Biochemist: Our target is a Listeria DNA-binding protein of the MmcQ/YjbR family: MNYEQTLQEKVALCLTLQGAKETFPFDNKMHALTIGGKIFALIHMYHGDLFVSVKCQPEKIDQLRDEYQSIIPGYHLNKKHWITLVINEKYDVEPKIEMALIQNSYQLIFDKLPKKAQYTVKFSTND

The starting design is an antibody Fv: VH: EVKLVESGGGLGQPGGSLRLSCATSGFNFVYYIMNWARQPPGKALEWLGFIDSVLDDFTTEYSASVKGRFTISRDNSQGILYLQMNTLRAEDSATYYCAREDIYGMDYWGQGTSVTVSS VL: DVLMTQTPLSLPVSLGDQASISCRFSQSPLDKNLNYYLEWYLQKSGQSPKLLIYKASNRASGVPDRFSGSGSGTDFTLKISRVEAEDLGVYYCFQDLDDVYTFGGGTKLEIK

Here is the predicted structure of the unmutated complex.
């Protein structure tokens, strides 16, 4: 697996979402994907693993972790609200489910934005 | 450079209160989970609790040993972490440390501040 | 709550020796992902703790390659291939698998 190419593909996937921006508030290796200044995905390389962390409803986390070996509690994040997708040669999350998890995180963050910020995100251009 | 400096330690009374501060600089404070730990003289380190970053709206978690007596808070504009210690007990006598939690773990620690609770 | 046991409590060595420190978790149902959240810290006398190993086996920045972490399941080990004077102090294993973190009881590495 080409992990750098896979990382760029996941970043690109997140950037397809309305108003999404890539930022680096920690260091130049942690890719933070934001809407309205709030992070909905974190993407980082960890010594042969690619970690994609997203927000999730607390009540869904246990079932997701039971269904997918590659889903772990949010790595150095609040484990009630974040999950981490461990992408390596054993990755077991289907692309459709992966996209749904990313979109779910986006929506959770969007729904908590102030209404003014929601408007800005909703009517921004992705040119 | 990253710096963490604890202050506010000293002598407390059983049943009394103390507030510790941890002044931070050199990093974007709001993005980091911040931790408190303590070490009684000659004893092991004990984790006390954390306060989340902006990613989780600064919520808190505590060890069972201090839950209900201690409160962690942060002043994000000044970059200061706090530990409010209420209902002090003799077993709270320790050196108290603050620590920044990065994506690799607690990568930076302060030098500690000493608390003594006399009977 | 997860019980962590470090052994030995004290490890006397001569400089240049190999050292091995163990961290074990209770047999209660443990998360299959514990190794991602297992860390080691070193506290030298009169100093604050420092992160040594994260993700069970990865050295933190600036940590010499004579330090190695390993383990799986409920058993984890920190090894020092050739002890130097700067390595003396108390070693702690640490877990942050859930939102309530835990240090082990510590292992004091000291000169015979």
């Amino acid at each position: 697996m080409n992990y750098e190419q896979t990382l760029q593909e996941k970043v690109a996937l997140c950037l397809t979402l309305q108003g999404a921006k890539e930022t680096f508030p920690f260091d130049n290796k942690m890719h933070a994907l934001t809407i309205g200044g709030k992070i909905f995905a974190l993407i980082h390389m960890y010594h042969g693993d690619l970690f994609v962390s997203v927000k999730c409803q607390p009540e869904k986390i246990d079932q997701l972790r039971d269904e997918y070996q590659s889903i772990i509690p949010g790595y150095h994040l609040n484990k009630k609200h974040w999950i981490t997708l461990v992408i390596n040669e054993k990755y077991d999350v289907e692309p459709k489910i992966e996209m749904a998890l990313i979109q779910n995180s986006y929506q959770l963050i969007f729904d908590k934005l102030p209404k003014k910020a929601q408007y800005t995100v909703k009517f921004s251009t992705n040119d | 450079e990253v710096k963490l400096v604890e202050s506010g330690g000293g002598l407390g009374q059983p049943g009394g209160s103390l507030r510790l501060s941890c002044a931070t600089s050199g990093f974007n404070f709001v993005y980091y989970i911040m931790n408190w730990a303590r070490q009684p003289p000659g004893k092991a380190l004990e984790w006390l609790g954390f306060i989340d970053s902006v990613l989780d709206d600064f919520t808190t978690e505590y060890s069972a040993s201090v839950k209900g007596r201690f409160t962690i808070s942060r002043d994000n504009s000044q970059g200061i972490l706090y530990l409010q210690m209420n209902t002090l007990r003799a077993e709270d006598s320790a050196t108290y440390y603050c620590a920044r939690e990065d994506i690799y773990g607690m990568d930076y620690w302060g030098q500690g501040t000493s608390v003594t609770v006399s009977s | 709550d997860v019980l962590m046991t470090q052994t030995p409590l004290s490890l006397p060595v001569s400089l240049g020796d190999q050292a091995s420190i163990s961290c074990r978790f209770s047999q209660s149902p443990l998360d299959k992902n514990l190794n991602y959240y297992l860390e080691w810290y070193l506290q030298k006398s009169g100093q604050s703790p420092k992160l040594l190993i994260y993700k069970a086996s990865n050295r933190a920045s600036g940590v010499p390659d004579r330090f190695s972490g390993s383990g799986s399941g409920t058993d984890f080990t920190l090894k020092i291939s050739r002890v130097e004077a700067e390595d003396l102090g108390v070693y702690y294993c640490f877990q942050d698998l859930d939102d309530v973190y835990t240090f082990g009881g510590g292992t004091k590495l000291e000169i015979k």

How does it sit?

Structural biologist: All structures and outcomes here are computed, not measured, and real binding may differ. Numbering runs sequentially along each chain. Heavy Y31 and L55 lie against target I39, while heavy I103 and Y104 meet target H44 and Y46. Light Y36 and Y37 cover a patch around target I72 and P73. Acidic side chains from both chains reach target R65, H76 and K80.

Biochemist: How would you characterise the effect of heavy G105Y?

Structural biologist: Unfavourable: predicted binding suffers. Glycine and tyrosine alike only graze target H76 from this CDR-H3 position. Heavy Y104 gains backbone hydrogen bonds, but heavy I103 loses its packing against target H44 and its backbone bond to Y46. The added bulk seems to disturb the loop.

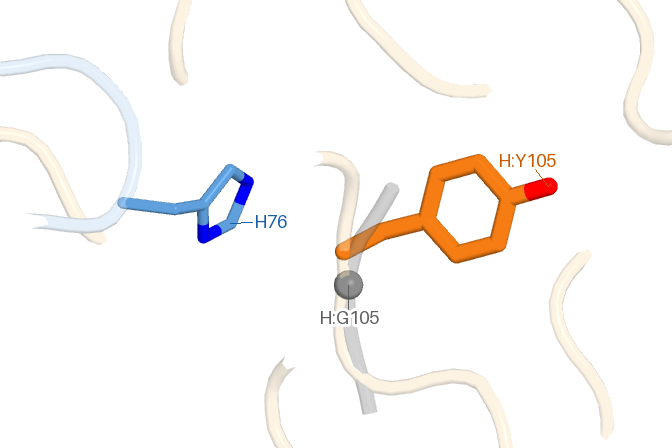
Heavy G105Y beside target H76, with the old side chain gray, the new one orange and the target blue. Only one of the repeated predictions is pictured each time, with dashes for its possible hydrogen bonds; the text goes by what most predictions agree on, which may be fewer bonds.

Biochemist: What happens to binding in the light Y36V design?

Structural biologist: It is expected to go down. This CDR-L1 tyrosine rests on target F51, I72 and V86, a hydrophobic patch that valine appears too short to reach. Light N33 also loses its hydrogen bond to target R65.

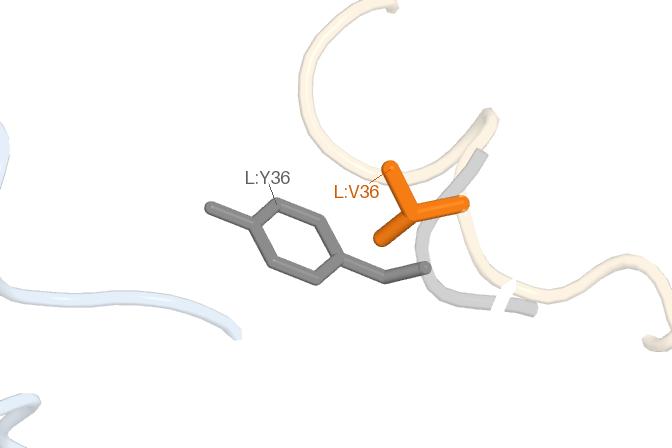
Light Y36V, with the old binder laid onto the new pose and no target residue near enough to draw.

Biochemist: Assume heavy L55Y is introduced. Is binding predicted to drop?

Structural biologist: Yes, it's predicted to drop sharply. The CDR-H2 leucine nestles against target I39 and W82, with its backbone bonded to target K55. Tyrosine lies against target F26 and I39 instead, giving up W82 and that bond. The ring may be too large for leucine's place.

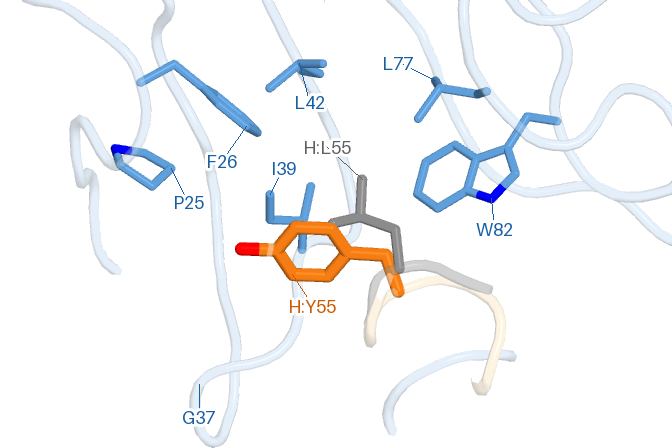
Heavy L55Y among target P25, F26, G37, I39, L42, L77 and W82.

Biochemist: Would light Y37I tighten or loosen the grip?

Structural biologist: Loosen it greatly, by prediction. This CDR-L1 tyrosine touches target P73, Y75 and K79 and hydrogen-bonds to the P73 backbone. The variant cannot be placed reliably, so its contacts are unknown, but losing both ring and hydroxyl is a plausible cause.

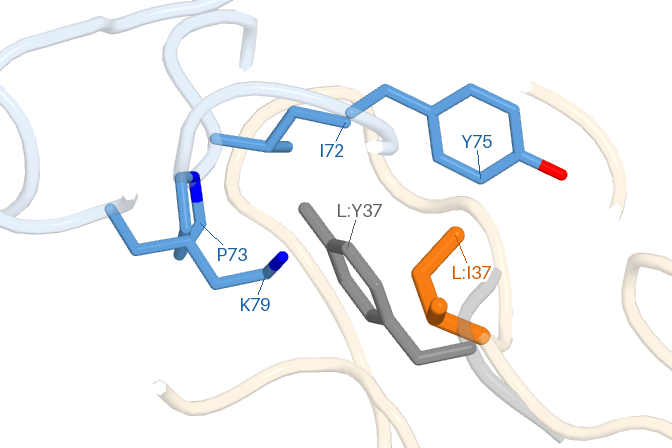
Light Y37I laid onto the earlier design's pose, with target I72, P73, Y75 and K79.

Biochemist: Frankly, is light N33E good or bad news?

Structural biologist: Good news: predicted binding rises, and this design becomes the template for further mutations. In CDR-L1, asparagine's hydrogen bond to target R65 becomes a salt bridge, and packing extends from target I72 to P73. Light D31 loses its own bridge to that arginine, however, so reach may matter as much as charge.

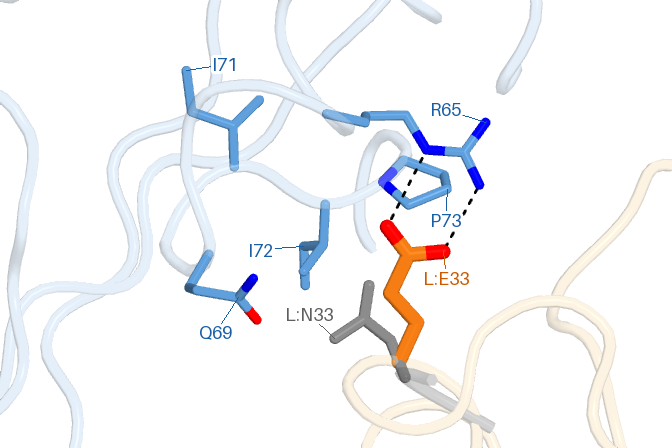
Light N33E with target R65, Q69, I71, I72 and P73.

Biochemist: Characterise heavy G105Y on this template.

Structural biologist: Unfavourable again: modelled binding weakens. Either residue bonds to target H76 through its backbone, so the ring adds no contact. Heavy I103 again loses its bond to target Y46, and light E39 loses its bond to target H76. Glycine probably lets the neighbours settle better.

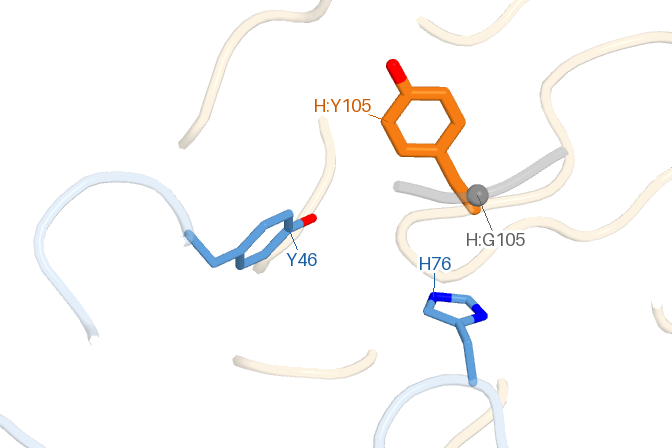
Heavy G105Y with target Y46 and H76.

Biochemist: What happens with light Y36E?

Structural biologist: Predicted binding goes down steeply. Glutamate gives up target F51, I72 and V86 and merely brushes Y75. As with valine, the hydrophobic packing disappears, and a charge near that greasy surface probably adds to the cost.

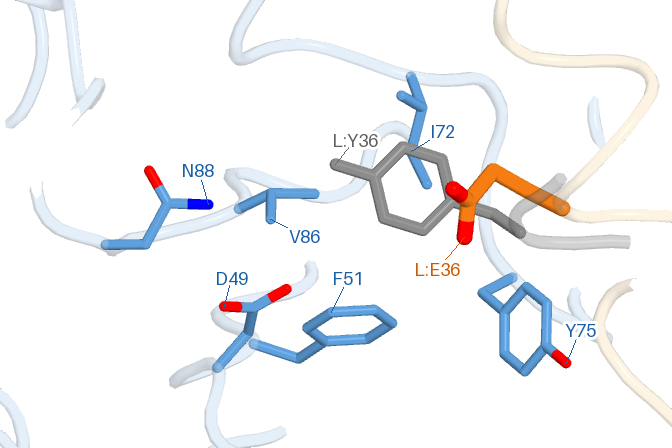
Light Y36E with target D49, F51, I72, Y75, V86 and N88.

Biochemist: Suppose light D99N is introduced. Is binding predicted to drop?

Structural biologist: No, it's predicted to rise, and the mutation joins light N33E in the template. The CDR-L3 aspartate forms a salt bridge with target K80. Asparagine instead hydrogen-bonds to target N78 and the K79 backbone, and leans on K79. Its amide can donate hydrogen bonds, unlike a carboxylate, which may suit this loop. Heavy E61 still pairs with target K80.

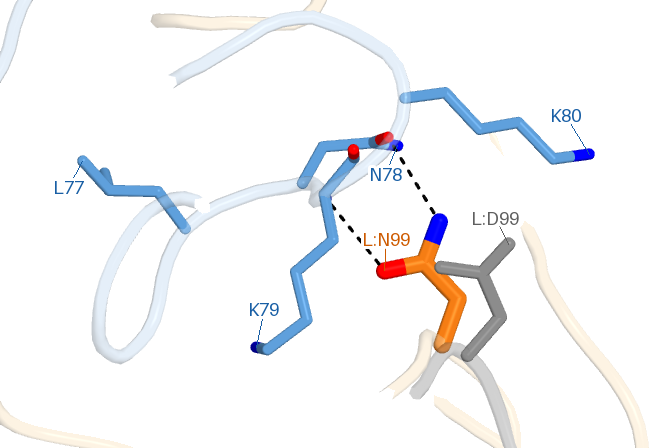
Light D99N with target L77, N78, K79 and K80.

Biochemist: Would heavy I103R tighten or loosen the grip?

Structural biologist: Neither, in the prediction, so the template stays. This CDR-H3 isoleucine contacts target N28, M30, H44 and Y46. Arginine keeps only the M30 packing and the backbone bond to Y46, and heavy R100 loses its salt bridge to target D27. The contacts don't explain why this costs so little.

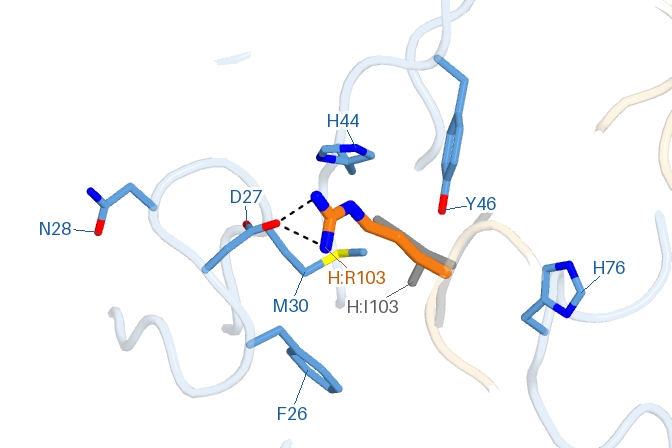
Heavy I103R with target F26, D27, N28, M30, H44, Y46 and H76.

Biochemist: Is light L97I good or bad news?

Structural biologist: Neutral news for predicted binding, and leucine stays. Both isomers only skim target P73 and K79 from CDR-L3, so moving the branch point presumably has little to disturb.

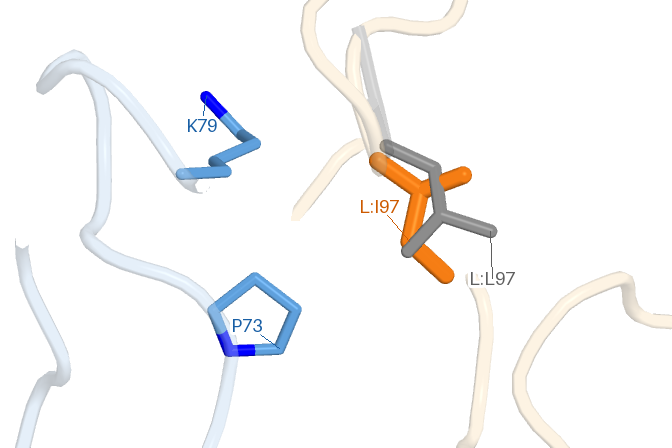
Light L97I with target P73 and K79.

Biochemist: How would you characterise light E33H?

Structural biologist: Neutral: computed binding is essentially unaltered, and glutamate stays. Histidine loses the salt bridge to target R65 and the P73 contact, but keeps I72 and hydrogen-bonds to the Q69 backbone. Heavy D56 also gains a bridge to target K55. A negative charge at light 33 thus seems dispensable.

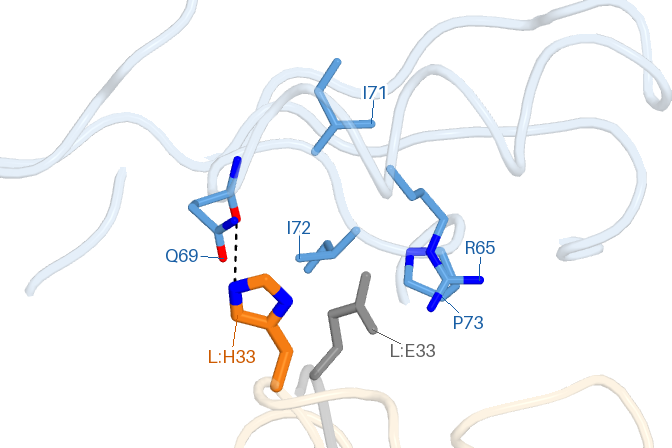
Light E33H with target R65, Q69, I71, I72 and P73.

Biochemist: What happens to binding with light Y54L?

Structural biologist: It is expected to stay put, and the template keeps tyrosine. Either residue at this framework position lies against target Y46. A few contacts elsewhere slip, including heavy I103's packing there, but an aliphatic side chain appears to serve about as well as the ring.

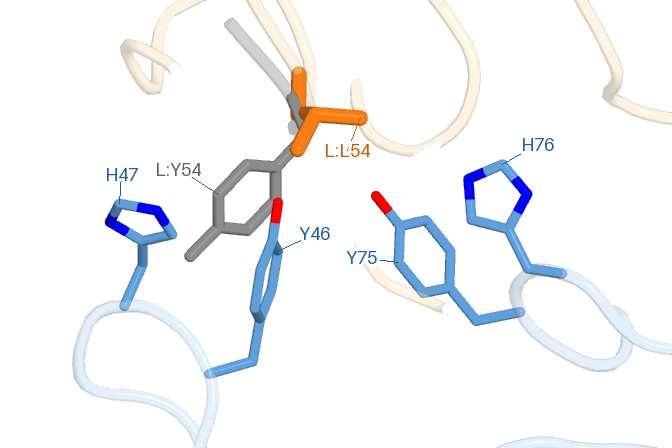
Light Y54L with target Y46, H47, Y75 and H76.

Biochemist: Assume heavy L55F is introduced. Is binding predicted to drop?

Structural biologist: Yes, a large drop is predicted. Like tyrosine, phenylalanine meets target F26 and I39 while losing W82 and the backbone bond to target K55. Both rings also cost heavy Y31 its contact with target I39. That points to aromatic bulk as the problem, more than tyrosine's hydroxyl.

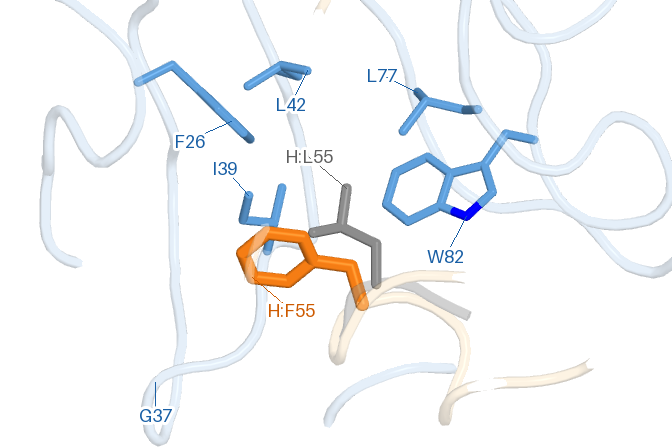
Heavy L55F among target F26, G37, I39, L42, L77 and W82.

Biochemist: Would heavy D56E tighten or loosen the grip?

Structural biologist: Neither, as modelled, so aspartate stays. Both CDR-H2 acids touch target N78 and H81 and hydrogen-bond to W82. The longer glutamate adds a salt bridge to target K55 and a bond to H81. But heavy L55 loses its backbone bond and heavy D52 its packing against target N78, which may cancel the gain.

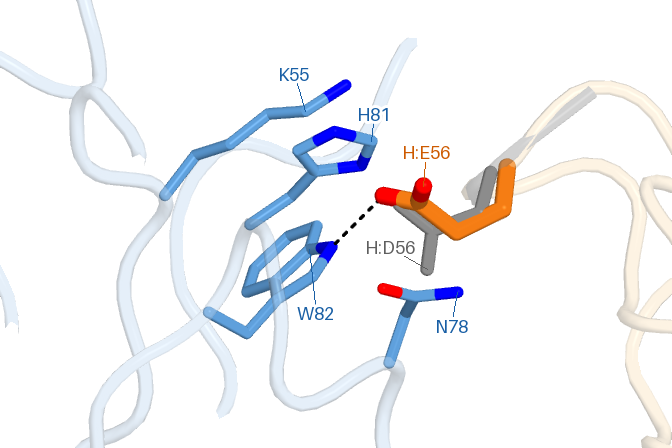
Heavy D56E with target K55, N78, H81 and W82.

Biochemist: Is light Y36F good or bad news?

Structural biologist: Neutral news: predicted binding holds level, and tyrosine stays. Phenylalanine covers target F51, I72 and V86 just as tyrosine does. Set beside valine and glutamate, it suggests that the ring does the work and the hydroxyl is optional.

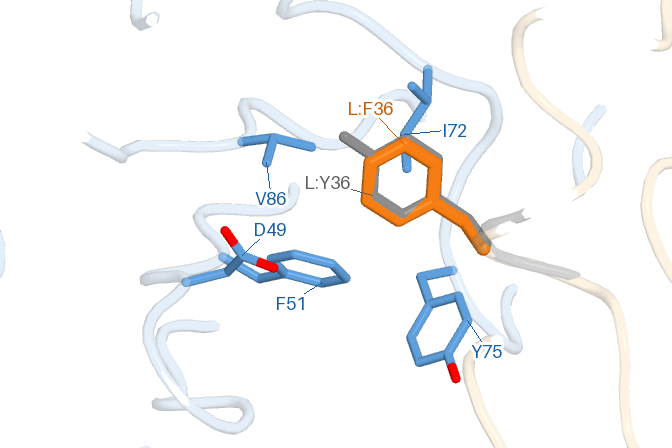
Light Y36F with target D49, F51, I72, Y75 and V86.

Biochemist: Which design comes out best overall?

Structural biologist: The template carrying light N33E and D99N. It is predicted to bind far better than the start, with a confidently modelled interface: VH: EVKLVESGGGLGQPGGSLRLSCATSGFNFVYYIMNWARQPPGKALEWLGFIDSVLDDFTTEYSASVKGRFTISRDNSQGILYLQMNTLRAEDSATYYCAREDIYGMDYWGQGTSVTVSS VL: DVLMTQTPLSLPVSLGDQASISCRFSQSPLDKELNYYLEWYLQKSGQSPKLLIYKASNRASGVPDRFSGSGSGTDFTLKISRVEAEDLGVYYCFQDLDNVYTFGGGTKLEIK

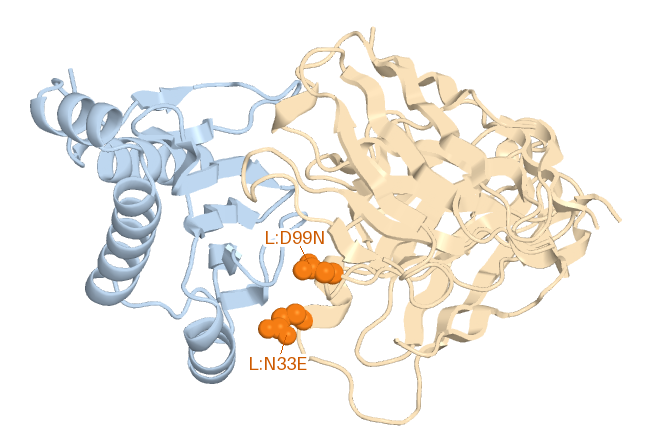
The whole final complex, target pale blue and binder pale orange, with light N33E and D99N as orange spheres.

Biochemist: So what does this target want from a binder?

Structural biologist: The predictions favour well-fitted hydrophobic side chains at three positions: an aromatic ring at light 36 over target F51, I72 and V86, tyrosine at light 37 against target P73, and leucine at heavy 55 against target I39 and W82. Around these, they favour glutamate or histidine at light 33, pairing a polar bond with packing against target I72, and asparagine at light 99 for target N78 and K79.

They tolerate the mutations tried at heavy 56 and 103 and light 54 and 97, without rewarding them. They argue against aromatic bulk at heavy 55, tyrosine in place of heavy G105, and removing the ring at light 36 or 37.